Researcher: Which surface does this nanobody cover?

Modeller: A mostly helical patch and adjoining loop on a Rha family transcriptional regulator from Comamonadaceae, where hydrophobic and acidic side chains mix.

Researcher: The target sequence is MNAQATQIIRALGGSSAAARLFGIAVPSVTKWKKSGIPRPRMMFLELARPDLLVDIDINAATSKAEAPAVQDVAHA

The starting nanobody is QVKLQESGGGLVQPGESLTLSCAVSVRLDSNFIAGWYRQAPGKQREMVASINSAGGAVYLDSVKGRFTVSRDNTKNTVKLQMNSLKPEDTAIYYCNALRRLRRGYELYWGQGTQVTVSS

Structure prediction before any mutation:
């Protein structure tokens, strides 16, 4: 469970609303409640919804595979 | 702390252009994401444009192609070029900045500058 990622997804209006915002499948967003939000998605939120990131620990909210995340995305 | 001061607002006619400027009291390094929001009377504040240190930008759909956000890190300024202005662009425009810190983010707002496009 990733409490910070879950808080962000809730503030976006839930998994379905977040999935529409990012143009992706709902199960992908639901997985982020456990694994954290991928770095590129966090960077988009920094641009589009900085209001939601106040009081968020960026490292805790972001998936921990930041350095290998580019490589790990190829395995899903 | 971090202070933001907008300038460049005013009264213009439809089709005219304005450039808003935002002076930032600290160095705009790679930890800042800067942008512009607006609020018209009776409406919620909405994001207009935002830009990161790599030049990545997002825009409100209704302003794409007309507005351009930019930043000059040596002058510590963020600008919004507004072309082809319409009466519906009338609002108070706010500069903001999101700062990445070691443990989180801080978000700073300016006091706003009025833009009025006569109908």
């Amino acid at each position: 469970m990733n409490a910070q990622a879950t808080q962000i997804i809730r503030a976006l209006g839930g998994s379905s609303a977040a999935a529409r915002l990012f143009g992706i499948a709902v199960p992908s967003v639901t997985k982020w409640k456990k694994s954290g939000i991928p770095r590129p998605r966090m960077m988009f939120l920094e641009l589009a919804r900085p209001d939601l990131l106040v009081d968020i620990d960026i490292n805790a909210a972001t998936s921990k595979a930041e350095a290998p995340a580019v490589q790990d995305v190829a395995h899903a | 702390q971090v202070k933001l001061q907008e300038s460049g607002g005013g009264l213009v006619q439809p089709g005219e252009s304005l450039t808003l400027s935002c002076a930032v009291s600290v160095r705009l390094d790679s930890n800042f994401i800067a942008g512009w929001y607006r609020q018209a009377p009776g409406k919620q504040r909405e994001m207009v444009a935002s830009i990161n240190s790599a030049g990545g930008a997002v825009y409100l759909d209704s302003v794409k192609g007309r507005f351009t956000v930019s930043r000059d890190n040596t002058k510590n300024t963020v600008k919004l070029q507004m072309n082809s202005l319409k009466p519906e662009d009338t609002a108070i425009y706010y500069c903001n900045a999101l700062r990445r810190l070691r443990r989180g983010y801080e978000l700073y707002w300016g006091q706003g500058t009025q833009v009025t496009v006569s109908s």

Modeller: Every structure here is computed, and effects on binding come from a model's scoring of the interface, not from measurement. Numbering runs sequentially along each chain, without an antibody scheme.

Researcher: What does isoleucine in place of Val58, in the binder's CDR2, do?

Modeller: Predicted binding is improved. Valine rests against target Phe44 and Leu47; isoleucine, one carbon larger, also reaches Ala48. That extra hydrophobic coverage probably outweighs a lost contact between binder Tyr37 and target Pro50. This becomes the working design.

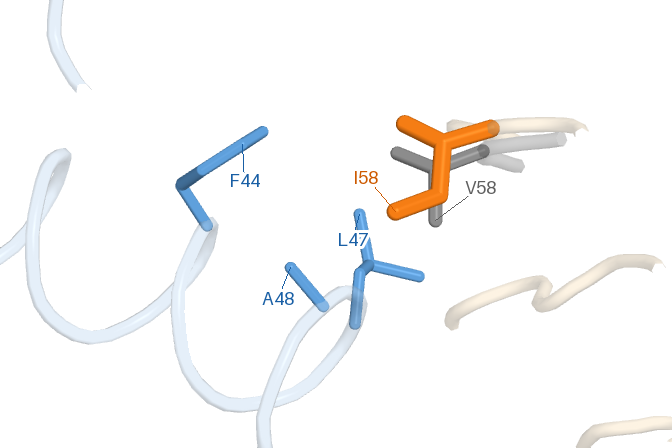
Isoleucine (new side chain, orange) in place of Val58 (old, gray), with target Phe44, Leu47 and Ala48 (blue). The close-ups each come from a single predicted structure, whose polar contacts are dashed; the description keeps to bonds found in a majority of the models.

Researcher: And arginine in place of Gly104, in CDR3?

Modeller: Predicted affinity rises, and the swap stays. Both residues only graze target Ile56 and Ile58, so contacts don't explain it. Attraction to this acidic patch is one possibility.

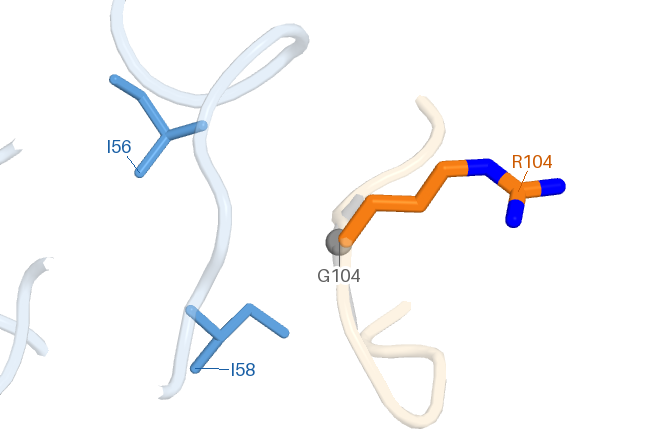
Arginine in place of Gly104, with target Ile56 and Ile58.

Researcher: What about tyrosine in place of Arg100, glutamine in place of Arg104 and tryptophan in place of Tyr105?

Modeller: A large predicted loss, with no reliable binding pose. These CDR3 swaps remove two positive charges, along with the side chains that salt-bridge and hydrogen-bond to target Glu46, but their effects can't be separated.

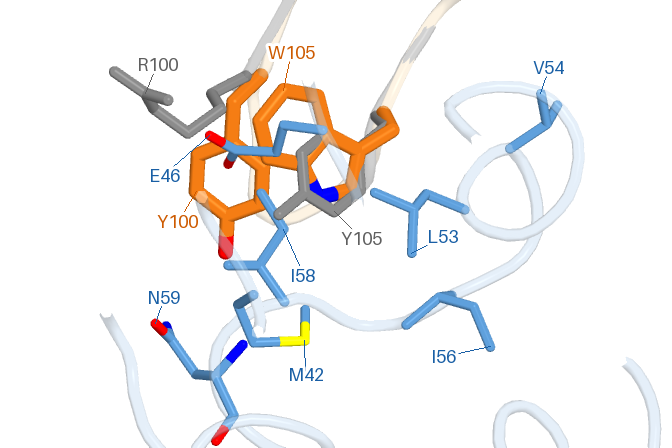
Tryptophan in place of Tyr105 and tyrosine in place of Arg100, overlaid on the earlier pose, with target residues including Glu46, Leu53 and Ile58.

Researcher: Phenylalanine in place of Leu98, in CDR3?

Modeller: Predicted binding is greatly reduced, and the binder's placement becomes uncertain. Leucine sits against target Glu46 and Pro50; a rigid ring may not fit among its present neighbours.

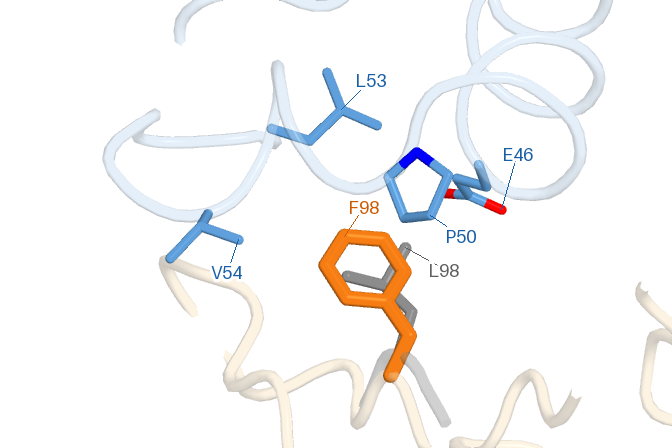
Phenylalanine in place of Leu98, with target Glu46, Pro50, Leu53 and Val54.

Researcher: How does tryptophan in place of Asn52, in CDR2, fare?

Modeller: It is inferior by the score. It keeps asparagine's contact with target Leu47 and adds packing and a backbone hydrogen bond at Met43. However, binder Arg100 leaves target Ile58, so accommodating the bulk may cost more than it brings.

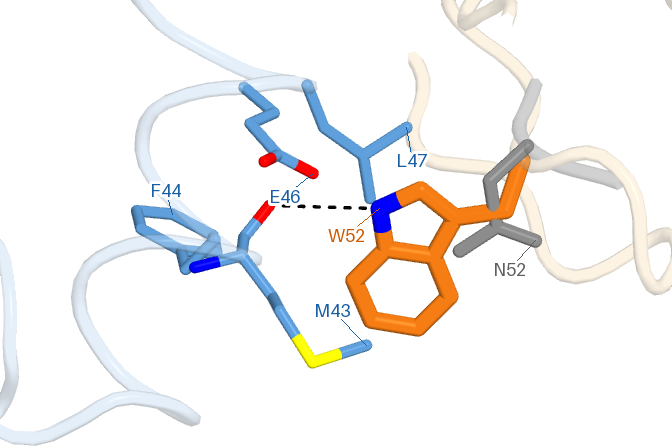
Tryptophan in place of Asn52, the old binder overlaid on the new pose, with target Met43, Phe44, Glu46 and Leu47.

Researcher: Phenylalanine in place of Tyr105?

Modeller: Predicted affinity falls. The ring still meets target Glu46, Leu53 and Ile58, but losing the hydroxyl removes the hydrogen bond to Glu46, the likely cause.

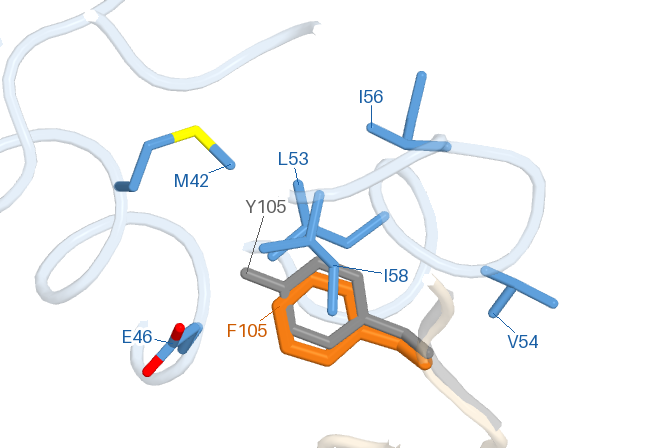
Phenylalanine in place of Tyr105, with target residues including Glu46, Leu53 and Ile58.

Researcher: Serine in place of Glu106, also in CDR3?

Modeller: Predicted binding is essentially unchanged, so glutamate stays. Neither residue steadily touches the target. Binder Arg104 gains a hydrogen bond to the target backbone at Asp55, and binder Tyr105 at Asp55 and Ile56, without evident benefit.

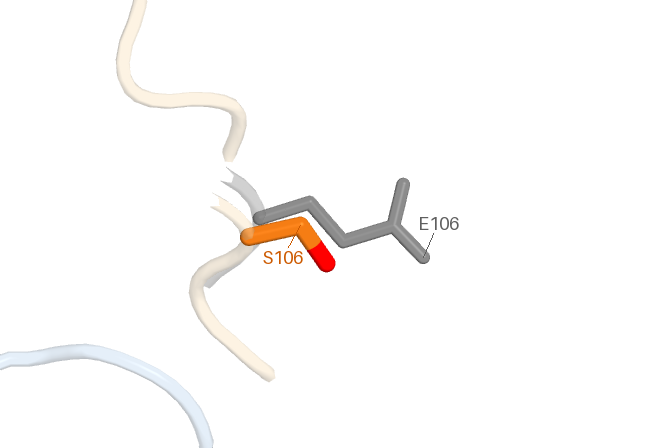
Serine in place of Glu106, with no target residue near enough to draw.

Researcher: In CDR1, what about asparagine in place of Ile33?

Modeller: It is about level by the score and isn't kept. Isoleucine leans on target Glu46 and Leu47 while asparagine hardly reaches them, suggesting this packing contributes little.

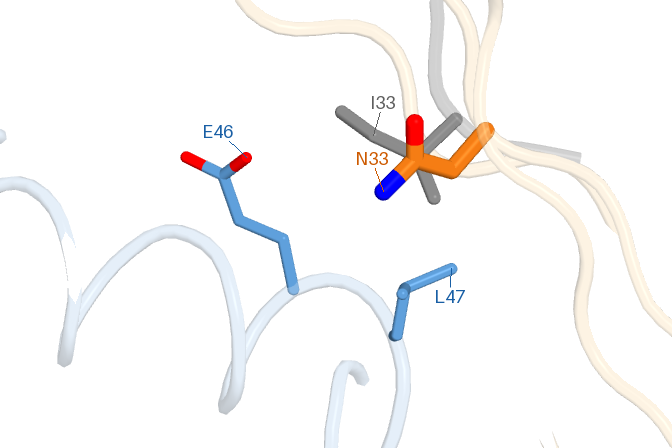
Asparagine in place of Ile33, with target Glu46 and Leu47.

Researcher: What about leucine in place of Ala34, phenylalanine in place of Leu98 and asparagine in place of Tyr105?

Modeller: Together they are predicted to stabilize the complex, and this candidate becomes the working design. Binder Phe98 keeps target Pro50, leaves Glu46 and takes over Leu53 and Ile58 from the tyrosine. Binder Asn105 gives up the bond to target Glu46, instead hydrogen-bonding to the backbone of Leu53 and Ile56. It also touches target Val54 and bonds with it backbone to backbone. Binder Leu107 gains target Asp51, while binder Arg103 loses a backbone bond to target Ile58. CDR1 position 34 makes no steady contact either way.

Since phenylalanine alone scores badly, the smaller asparagine may make room for it, though no single swap can take the credit.

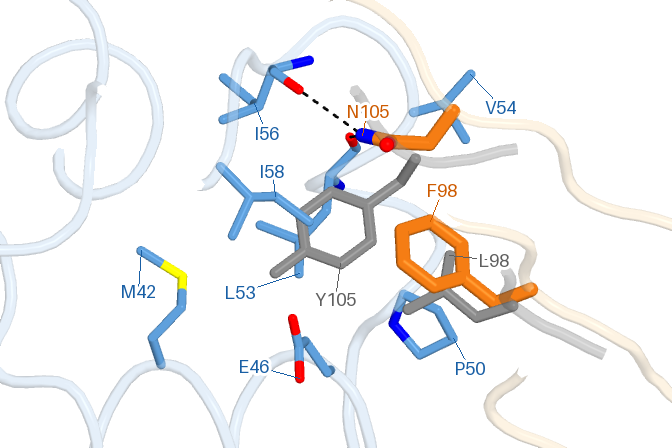
Asparagine in place of Tyr105 and phenylalanine in place of Leu98, with target residues including Pro50, Leu53, Val54, Ile56 and Ile58.

Researcher: And tyrosine in place of Phe32, valine in place of Ile58 and tyrosine in place of Asn105?

Modeller: Predicted affinity falls sharply, and no dependable pose emerges. Binder Phe32, in CDR1, has no steady contact to lose. Valine shortens a hydrophobic side chain, and tyrosine at 105 may crowd binder Phe98, but the cause isn't isolated.

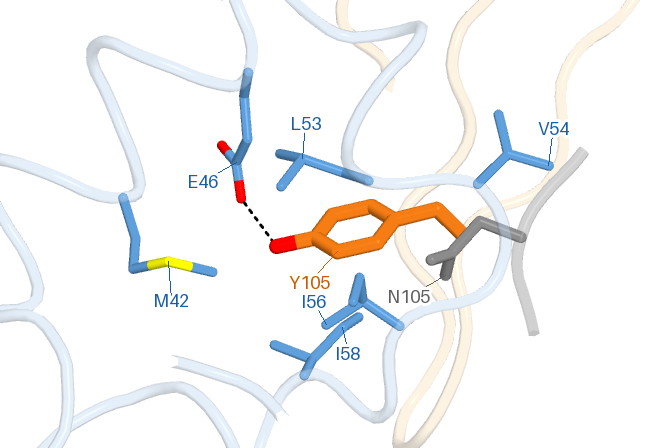
Tyrosine in place of Asn105, with target residues including Leu53, Val54 and Ile56.

Researcher: Valine in place of Ile58, threonine in place of Arg100 and proline in place of Leu107?

Modeller: That candidate is far inferior by the score. Valine keeps only target Leu47, threonine touches target Ile58 but cannot salt-bridge to Glu46, and proline abandons target Pro50, Asp51 and Val54. Binder Phe98 also loses target Ile58. A new contact between binder Met47 and target Pro50 apparently cannot compensate.

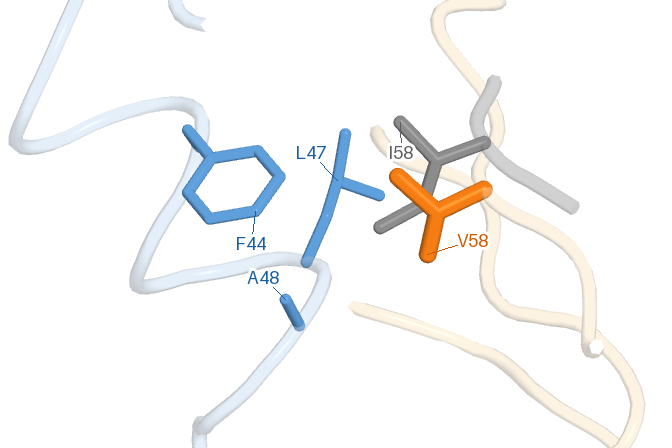
Valine in place of binder Ile58, with target Phe44, Leu47 and Ala48.

Researcher: How about histidine in place of Arg100, methionine in place of Arg104 and histidine in place of Leu107?

Modeller: They are predicted to destabilize the complex severely, leaving no trustworthy pose. In the working design, the arginines form salt bridges with target Glu46 and Asp55, respectively. Losing both charges and leucine's packing plausibly adds up.

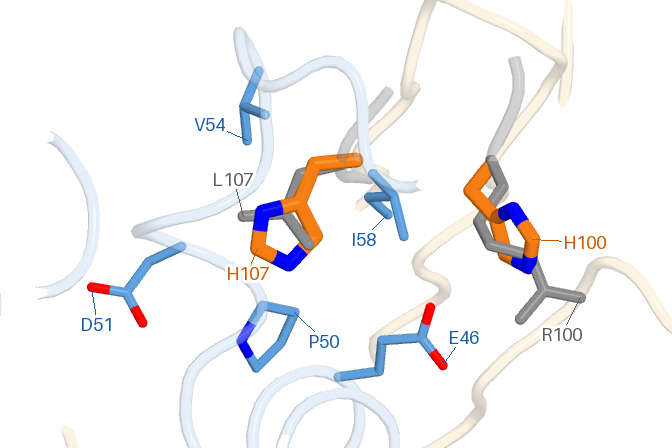
Histidines in place of Leu107 and Arg100, with target Glu46, Pro50, Asp51, Val54 and Ile58.

Researcher: Arginine in place of Asn105?

Modeller: A large predicted loss. Arginine gains a salt bridge with target Glu46 and touches target Ile58, which binder Phe98 and Arg100 both lose. Asparagine's hydrogen bonds to the target backbone disappear, and they seem worth more here than another charge pair.

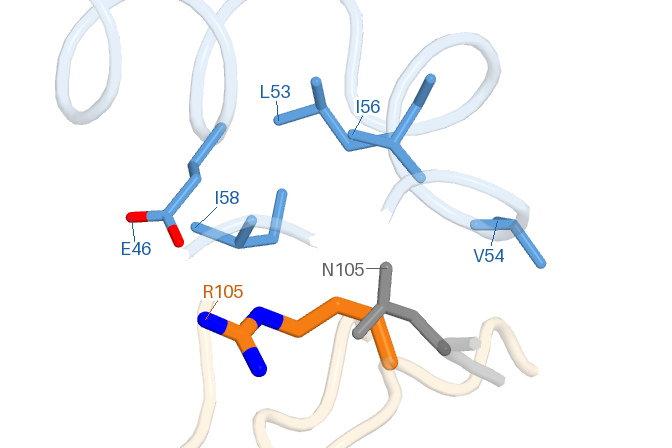
Arginine in place of Asn105, with target Glu46, Leu53, Val54, Ile56 and Ile58.

Researcher: Valine in place of Ile33?

Modeller: Predicted affinity holds about steady. The smaller side chain still lies against target Glu46 and Leu47, again suggesting a tolerant position. Isoleucine stays.

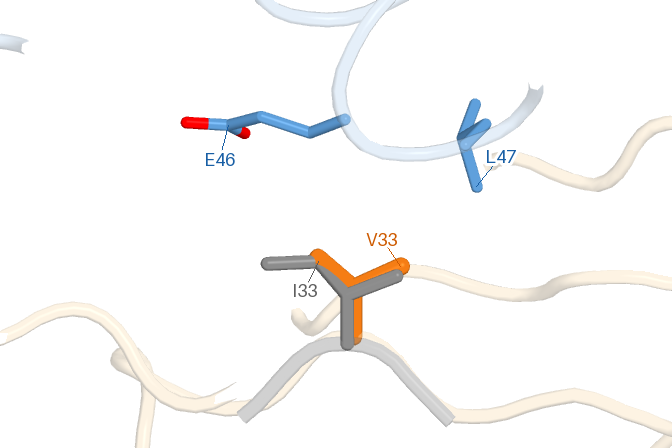
Valine in place of Ile33, with target Glu46 and Leu47.

Researcher: What does tryptophan in place of Phe98 do?

Modeller: Predicted binding is much reduced. Tryptophan retains target Pro50, Leu53 and Ile58, adds Glu46 and hydrogen-bonds to Pro50's backbone. Those contacts don't account for the loss; perhaps the larger ring strains the fit.

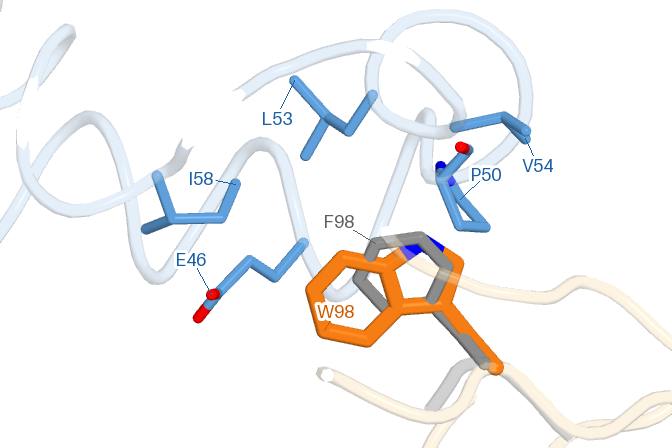
Tryptophan in place of Phe98, with target Glu46, Pro50, Leu53, Val54 and Ile58.

Researcher: Threonine in place of Ile51, in CDR2?

Modeller: No clear predicted gain or loss, so it isn't adopted. Either residue merely brushes target Leu47, which may be why polarity matters little here.

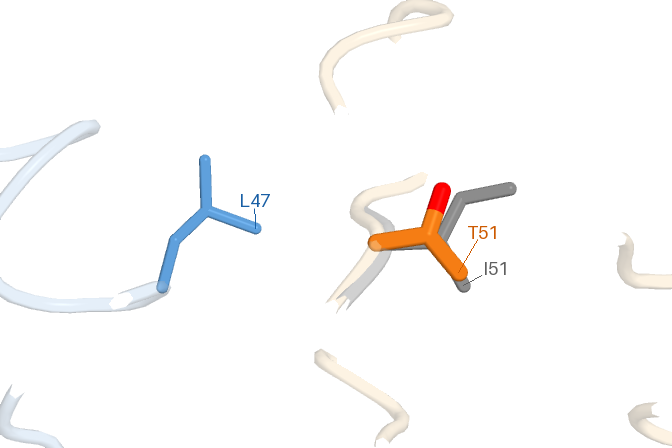
Threonine in place of Ile51, with target Leu47.

Researcher: And leucine in place of Ile33, aspartate in place of Ile58 and phenylalanine in place of Arg103?

Modeller: Predicted affinity falls steeply. Aspartate loses target Phe44 and Ala48 and sets a charge against hydrophobic Leu47, a plausible but unisolated cause. Leucine only skims target Glu46 and Leu47, and binder position 103 stays peripheral. Binder Ser50 loses its packing and hydrogen bond with target Leu47, although binder Tyr37 bonds to that backbone instead and binder Asn105 reaches target Ile58.

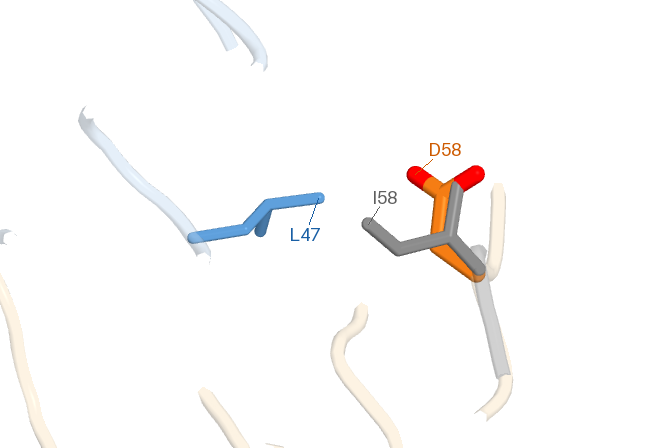
Aspartate in place of binder Ile58, the old binder overlaid on the new pose, with target Leu47.

Researcher: Which design comes out best?

Modeller: The working design carrying Leu34, Ile58, Phe98, Arg104 and Asn105. It is far superior to the start by the score, with a confidently predicted interface.

Its sequence is QVKLQESGGGLVQPGESLTLSCAVSVRLDSNFILGWYRQAPGKQREMVASINSAGGAIYLDSVKGRFTVSRDNTKNTVKLQMNSLKPEDTAIYYCNAFRRLRRRNELYWGQGTQVTVSS

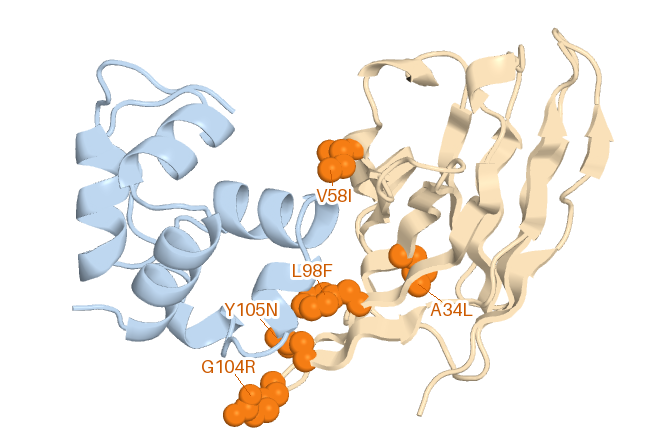
The whole final complex, target pale blue and binder pale orange, with side chains that differ from the start as orange spheres.

Researcher: So what does this target want from a binder?

Modeller: In CDR2, the predictions favor hydrophobic isoleucine at 58, covering target Phe44, Leu47 and Ala48, with binder Ser50 bonding to Leu47's backbone. In CDR3, they favor a combination, seen alongside binder Leu34: phenylalanine at 98 against target Pro50, Leu53 and Ile58, and small, polar asparagine at 105 bonding to the target backbone. Around these, binder Arg100 and Arg104 pair with target Glu46 and Asp55, and binder Leu107 covers target Pro50, Asp51 and Val54.

Binder positions 33, 51 and 106 appear tolerant. The predictions disfavor tryptophan at 52 or 98, arginine at 105, and rings at both 98 and 105, as well as combinations that put a charge at 58 or strip away Arg100, Arg104 or Leu107.